# Side-chain swaps in a minibinder against a type I restriction-modification specificity protein

The target was a protein from the Terrabacteria group containing a type I restriction-modification DNA specificity domain. Its binding site ran along a mostly helical stretch near the C-terminus of the sequence shown and took in a loop near the N-terminus.

Target sequence: MPEVRFPGFTAPWEQRKLGDFGKVAMNKRIFKNQTSDEGDVPFYKIGTFGGVADSYITKELFEEYKLKYPYPRKGDLLISASGSIGRVIEYSGKDEYFQDSNIVWLDHDNRLDNSFLKQFYNIIKWQGLEGSTIKRLYNKNILATKIDVPSISEQLRIGDFFQQFDSLIALQQRRIEHLELLKKGLLQQMFV

Starting binder sequence: MSPEEITEGLRNWPNTTLESKAETSFAVLDELYKELKEEKKETKKKGDSKKDKKKIKSIDYQLRLINNMKKSLKIIYDYADSR

Backbone model:
């Protein structure tokens, strides 16, 4: 039971695993000879993920692969599996392509809402990394991660509330430390 | 609450009471609200450029966010206190 809760929600949160809701997905592999230093569609590798791309693929290749192979939907949460392990970036819906295996997402059904899942990712420690020399987050570690889940209606209410924090943090330079610390504290109070 | 008290409450959050968490939460948002109101007032004094009008629109959006967040905080803490 969370320390604080919106009124109208009384059911216990149910403990599940991320793998109960879907599978880990990734883009089809792009080989070096399919890339260029400039072009139509940015190709993000682990070193450029969340920043400025230094590699590109053609629009034609992008459209073919998007049609034939796994591709994220707007709002899907892209996870860094190496480098800055566990870094999460929300996919914006723009024409972008991502390095297979190193950048992944949970392709889940609608029992999870991405606005809630985004906040869960912000507070968890990934399963299987503690006390380890492992320098990669494997699909099995993602799928085995435990999550306590409320109803979809409660997920939406929580997600909406914390999106307001994220919006405010993005616009505020002078108070960012206080807002981030407050958000962290409220997440601790509200998530199981 | 002074800025120092706010910072202490935030950094010591796990060891603070529910009442203190509520107080700190509102203090953070109230101080930002006050600062944005002053910034809006100063921006209106300077003029009517396209950039100034965009800034006022952004401030108004942030003030609305803060009001919504404070309403939500009041709801959750009033409920927690009544349980």
């Amino acid at each position: 039971m969370p320390e604080v809760r919106f009124p109208g929600f009384t059911a216990p949160w149910e403990q599940r695993k991320l793998g109960d809701f879907g599978k880990v997905a990734m883009n089809k592999r792009i080989f070096k000879n399919q890339t260029s230093d400039e072009g139509d569609v940015p190709f993000y590798k682990i070193g450029t993920f969340g920043g400025v791309a230094d590699s590109y693929i053609t629009k034609e290749l992008f459209e073919e692969y998007k049609l034939k192979y796994p591709y994220p939907r707007k709002g899907d949460l892209l996870i860094s599996a190496s480098g800055s392990i566990g870094r999460v970036i929300e996919y914006s819906g723009k024409d972008e392509y991502f390095q297979d295996s190193n950048i992944v997402w949970l392709d889940h059904d609608n029992r999870l809402d991405n606005s809630f899942l985004k906040q869960f990712y912000n507070i968890i420690k990934w399963q299987g990394l503690e006390g380890s020399t492992i320098k990669r987050l494997y699909n099995k570690n993602i799928l085995a991660t435990k999550i306590d889940v409320p109803s979809i209606s409660e997920q939406l209410r929580i997600g909406d509330f914390f999106q307001q924090f994220d919006s405010l943090i993005a616009l505020q330079q002078r108070r960012i430390e206080h807002l981030e610390l407050l958000k962290k504290g409220l997440l601790q109070q509200m998530f199981v | 609450m002074s800025p120092e008290e706010i910072t202490e409450g935030l950094r010591n959050w796990p060891n603070t009471t529910l009442e203190s968490k509520a107080e700190t939460s509102f203090a953070v948002l109230d101080e930002l609200y006050k600062e944005l109101k002053e910034e809006k007032k100063e921006t209106k004094k300077k003029g009517d450029s396209k950039k100034d009008k965009k800034k006022i629109k952004s401030i108004d959006y942030q003030l609305r966010l803060i009001n919504n967040m404070k309403k939500s905080l009041k709801i959750i803490y009033d409920y927690a206190d009544s349980r």

The binder was an 83-residue miniprotein that met the target with three helices. Helices 1 and 2 lay around target His178 and Leu182, while helix 3 ran from target Leu171 past Phe161 to the loop bearing Phe6 and Pro7. Every structure and every verdict on binding here came from computation, with no experimental measurement behind it.

1. N68T was predicted to weaken binding relative to the starting design. In helix 3, binder Asn68 only grazed target Gln164, whereas threonine rested against it, and binder Lys21 gained a salt bridge to target Glu3. These added contacts did not explain the decline. Threonine branches close to the backbone and generally suits helices poorly, which may have contributed.

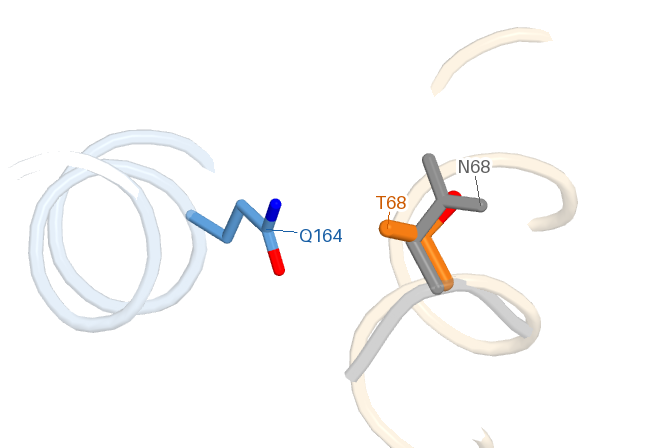
The N68T swap beside target Gln164, with the old side chain in gray, the new one in orange and the target residue in blue. Throughout, dashed lines are the polar contacts of just the one model drawn; a bond that most other predictions lack is treated as absent in the text.

2. I66Y was predicted to weaken binding greatly. Binder Ile66, in helix 3, sat against target Leu168, which tyrosine hardly reached. Binder Leu32 also lost contact with target Leu168 and Gln172, as did binder Leu65 with target Gln164. The large ring probably disturbed a cluster of closely fitted side chains.

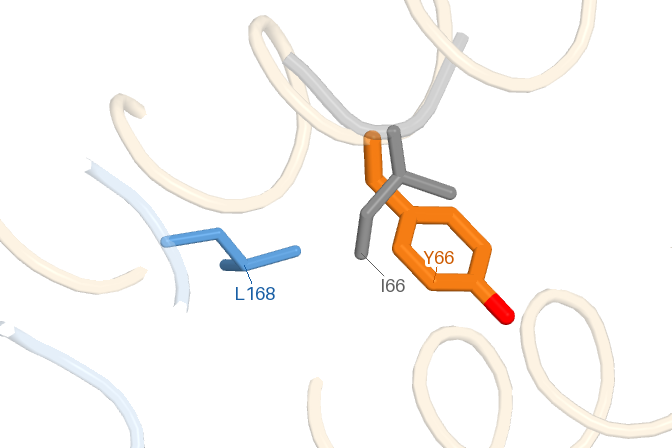
The I66Y swap beside target Leu168.

3. With Y79L, predicted binding fell sharply. Binder Tyr79, late in helix 3, lay against target Phe6 and Pro7, but the leucine design could not be placed reliably on the target. Aromatic rings pair well with both phenylalanine and proline, so the missing flat surface was a plausible cause.

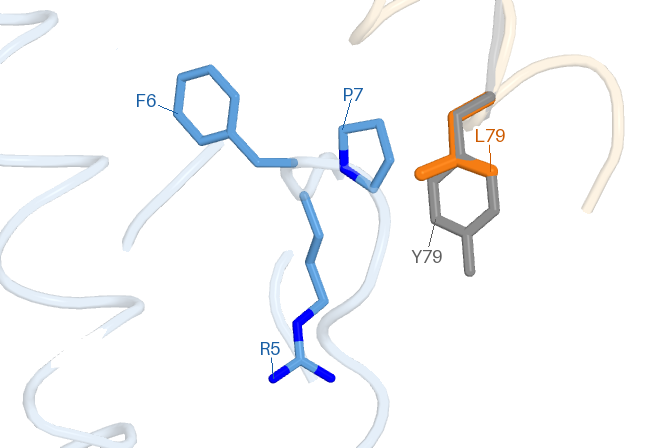
The Y79L swap with target Arg5, Phe6 and Pro7.

4. L65I was also predicted to weaken binding by a wide margin. From helix 3, binder Leu65 touched target Gln164, Ser167 and Leu168. Isoleucine kept Gln164 and Leu168 but lost Ser167, and binder Leu32 parted from target Leu168. Leucine and isoleucine are equal in size and both nonpolar, so the position of the branch seemed to matter.

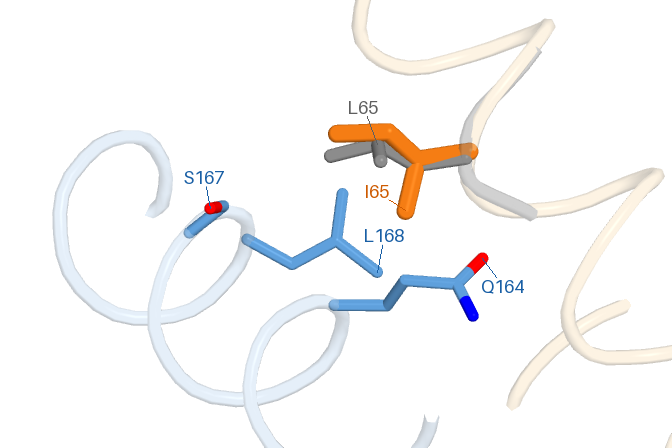
The L65I swap with target Gln164, Ser167 and Leu168.

5. M69Q brought a large loss in predicted binding. Binder Met69, in helix 3, nestled against target Gln164, Phe165 and Leu168, whereas the glutamine design had no dependable bound arrangement. Glutamine has a similar reach, but burying its polar amide against a largely oily surface would probably cost hydrogen bonds to water without replacing them.

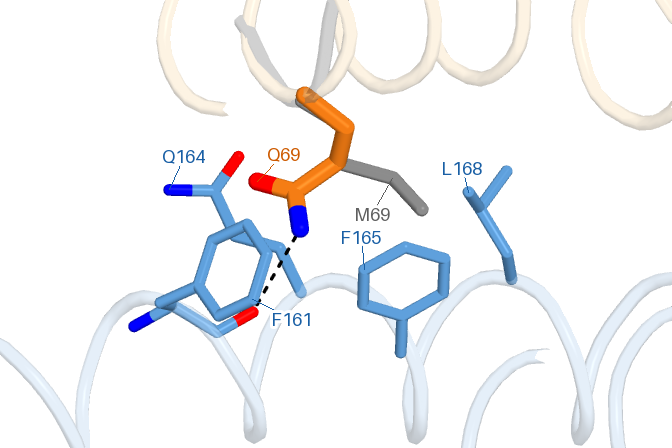
The M69Q swap with target Phe161, Gln164, Phe165 and Leu168.

6. Q62Y was predicted to weaken binding severely. Binder Gln62, in helix 3, leaned on target Leu168 and Leu171 while hydrogen bonding to target Gln172. With tyrosine, the binder's placement was too uncertain to assign contacts. A rigid, bulky ring may have been unable to reproduce glutamine's combination of close fit and polar pairing.

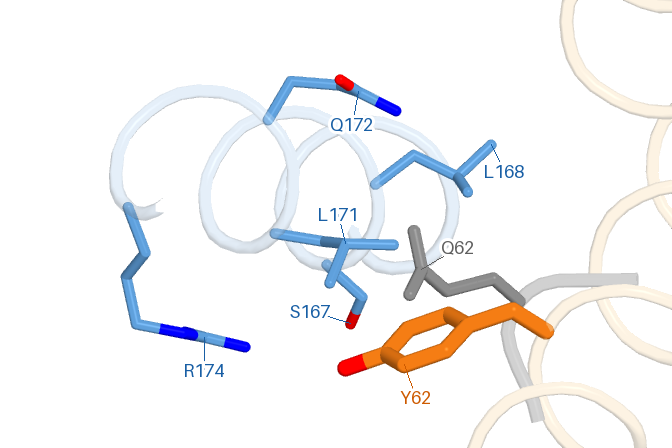
The Q62Y swap with target Leu168, Leu171, Gln172 and nearby residues.

7. R11Y made the predicted binding weaker. In helix 1, binder Arg11 formed a salt bridge with target Glu177. Tyrosine hydrogen bonded to that glutamate and touched target Leu181, while binder Leu18 picked up a contact with target Glu3. These gains apparently did not make up for the lost pairing of opposite charges.

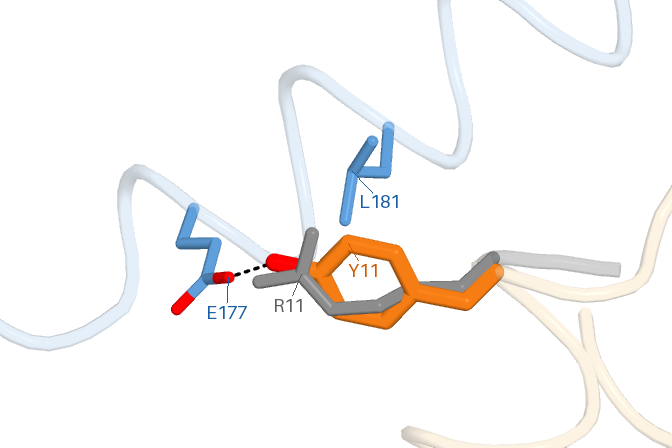
The R11Y swap with target Glu177 and Leu181.

8. K21T was predicted to weaken binding substantially. Binder Lys21 reached from helix 2 to target Gln189, and the threonine design gave no trustworthy model of the complex. The position may have needed a long or positively charged side chain, although threonine could also have unsettled the helix.

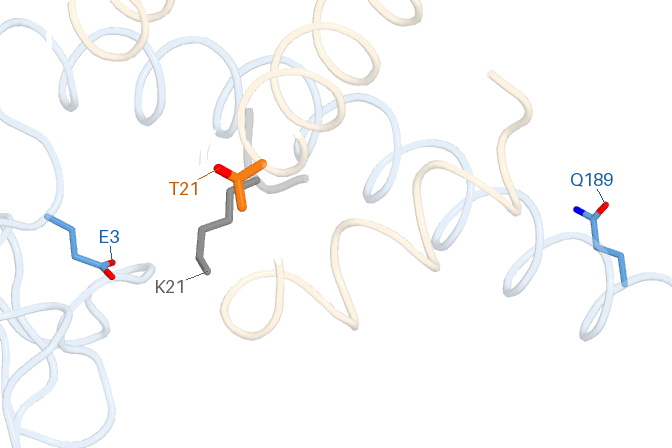
The K21T swap with target Glu3 and Gln189.

9. I76E led to much weaker predicted binding. Binder Ile76, in helix 3, was tucked against target Phe6 and Met190. Where the glutamate design would sit remained unclear. Neither of those nonpolar partners could offset a negative charge, so the cost of pulling glutamate out of water was a likely explanation.

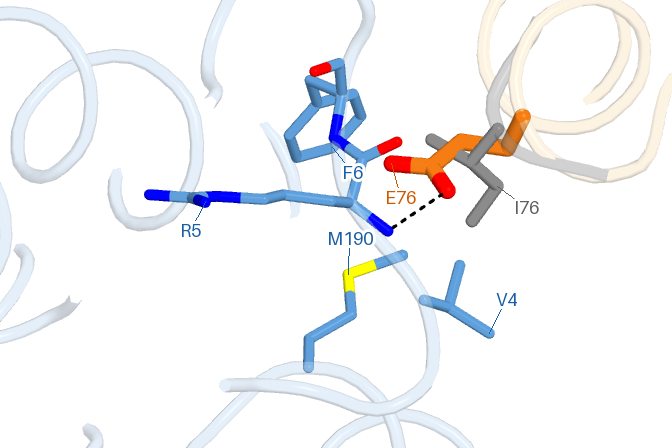
The I76E swap with target Val4, Arg5, Phe6 and Met190.

10. W13T was predicted to weaken binding. Binder Trp13, in helix 1, spread across target Leu182, Gly185, Leu186 and Gln189 and hydrogen bonded to the Gly185 backbone. Threonine made no lasting contact. Binder Lys21 traded target Gln189 for a salt bridge to target Glu3, and binder Leu29 and Tyr77 gained contacts with target Leu182 and Leu186, respectively. Glycine leaves a hollow on a helix surface, and these adjustments evidently could not replace the ring that had covered it.

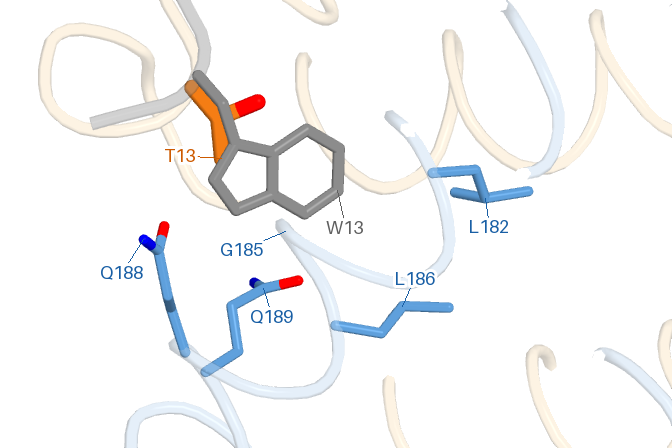
The W13T swap with target Leu182, Gly185, Leu186, Gln188 and Gln189.

11. Y61S lowered the predicted binding strength, leaving the starting sequence as the best design so far. Binder Tyr61, in helix 3, rested on target Leu171, whereas serine had no consistent partner on the target. Binder Leu18 gained a contact with target Glu3, but serine was probably too small and polar to shield the target's leucine.

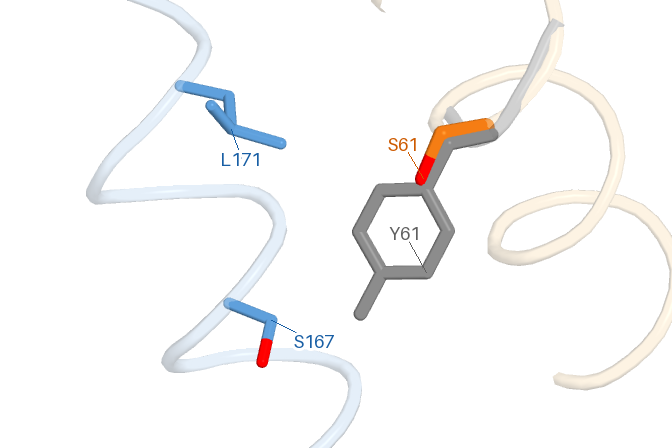
The Y61S swap with target Ser167 and Leu171.

12. M69I was predicted to strengthen binding greatly and was carried forward in the best design so far. Like methionine, binder Ile69 touched target Gln164 and Phe165, but it exchanged target Leu168 for Phe161. Its helix 3 neighbor Asn68 also gained a hydrogen bond to target Gln164. Taken with M69Q, this suggested that the position favored a nonpolar side chain, and that compact, less flexible isoleucine fitted the target's phenylalanines better than methionine did.

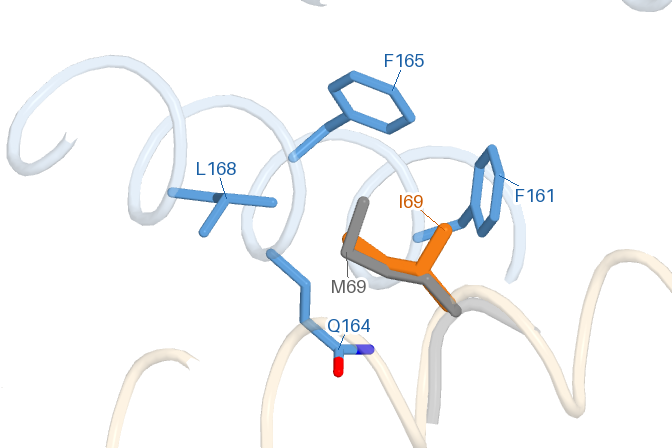
The M69I swap with target Phe161, Gln164, Phe165 and Leu168.

13. Q62F, added to the M69I design, was predicted to weaken binding sharply and was dropped. Binder Gln62 had contacted target Leu168 and Leu171 and hydrogen bonded to target Gln172, whereas the phenylalanine design could not be positioned with any certainty. Phenylalanine cannot form that bond, and tyrosine had fared poorly despite its hydroxyl. Both results pointed to a need for glutamine's slimmer shape, its well-placed amide, or both.

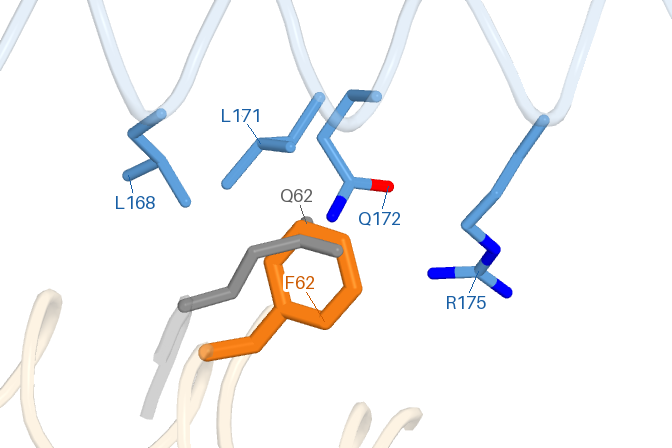
The Q62F swap with target Leu168, Leu171, Gln172 and Arg175.

14. P3E was predicted to strengthen binding and joined M69I in the best design so far. Near the start of helix 1, binder Pro3 only brushed target His178, while the new glutamate formed a salt bridge with target Arg175. That arginine also paired with binder Glu35. The gain probably came from giving a lightly used position a charge that complemented the target.

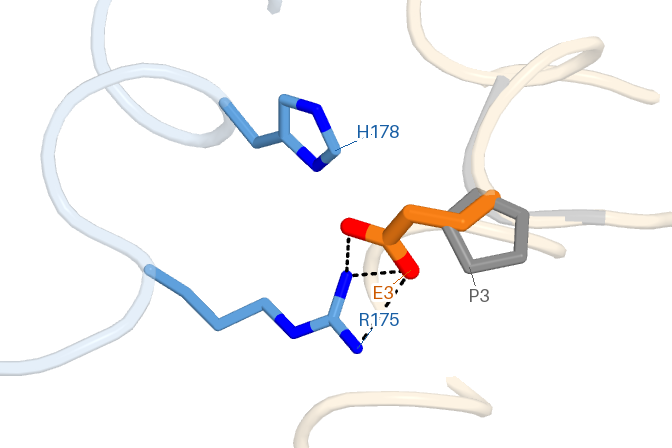
The P3E swap with target Arg175 and His178.

15. I75W left predicted binding about the same as in the design carrying M69I and P3E, and it was not kept. Binder Ile75, in helix 3, touched target Pro7, and tryptophan did likewise. The position seemed to have room for a large ring, but the extra surface found no new partner.

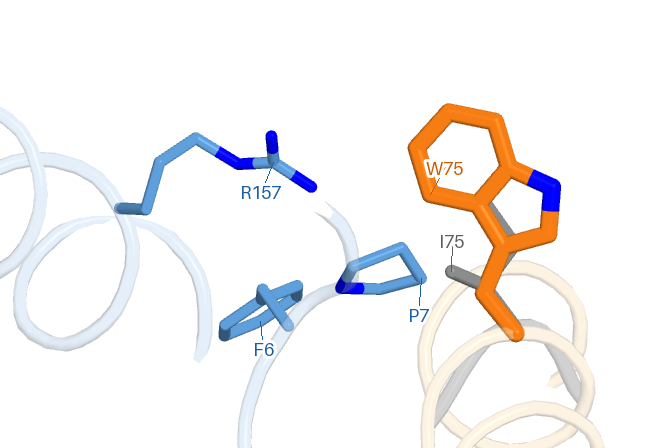
The I75W swap with target Phe6, Pro7 and Arg157.

16. K21R made essentially no difference to predicted binding, so lysine stayed. Binder Lys21 lay against target Gln189, whereas arginine instead formed a salt bridge with target Glu3. Set beside K21T, this suggested that either long, positively charged side chain could serve in this part of helix 2, even with different partners.

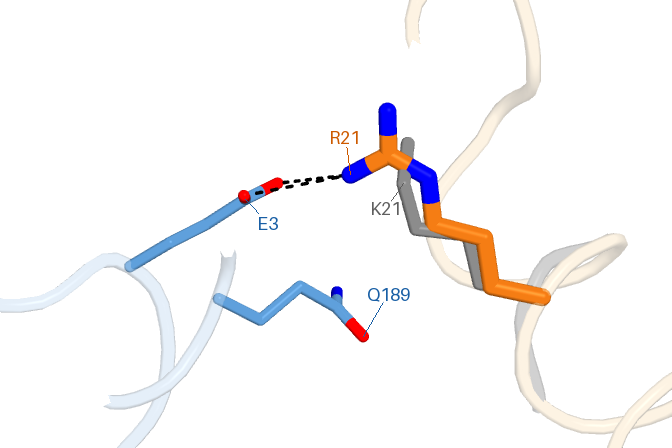
The K21R swap with target Glu3 and Gln189.

The best design overall carried P3E and M69I. It was predicted to bind far more strongly than the starting design, and its interface was modelled with confidence.

Final binder sequence: MSEEEITEGLRNWPNTTLESKAETSFAVLDELYKELKEEKKETKKKGDSKKDKKKIKSIDYQLRLINNIKKSLKIIYDYADSR

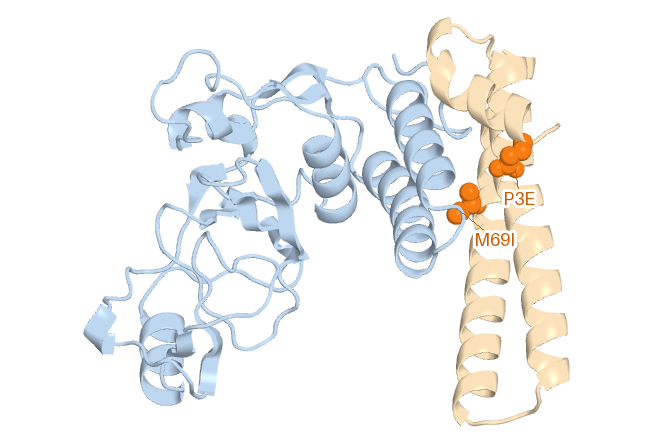
The whole final complex, with the target in pale blue, the binder in pale orange and the side chains changed by P3E and M69I as orange spheres.

The predictions favored a binder whose helix 3 closely matched the target's nonpolar surface. This meant binder Leu65 and Ile66 against target Leu168, binder Ile69 against target Phe161 and Phe165, and binder Ile76 against target Phe6 and Met190. Aromatic side chains were preferred at binder Trp13 over target Gly185, binder Tyr61 on target Leu171, and binder Tyr79 on target Phe6 and Pro7. Among polar contacts, the predictions favored binder Gln62 facing target Gln172, binder Glu3 facing target Arg175, and binder Arg11 facing target Glu177. Binder position 21 accepted lysine or arginine, and position 75 accepted isoleucine or tryptophan.

On the binder, the predictions argued against bulky rings at 62 and 66, a polar or charged group at 69 or 76, smaller replacements for the aromatics at 13, 61 and 79, and loss of the positive charge at 11. Branching next to the backbone was disfavored at 21, 65 and 68, yet isoleucine was the best residue tried at 69, so the preferred shape appeared to depend on the particular patch of target each side chain faced.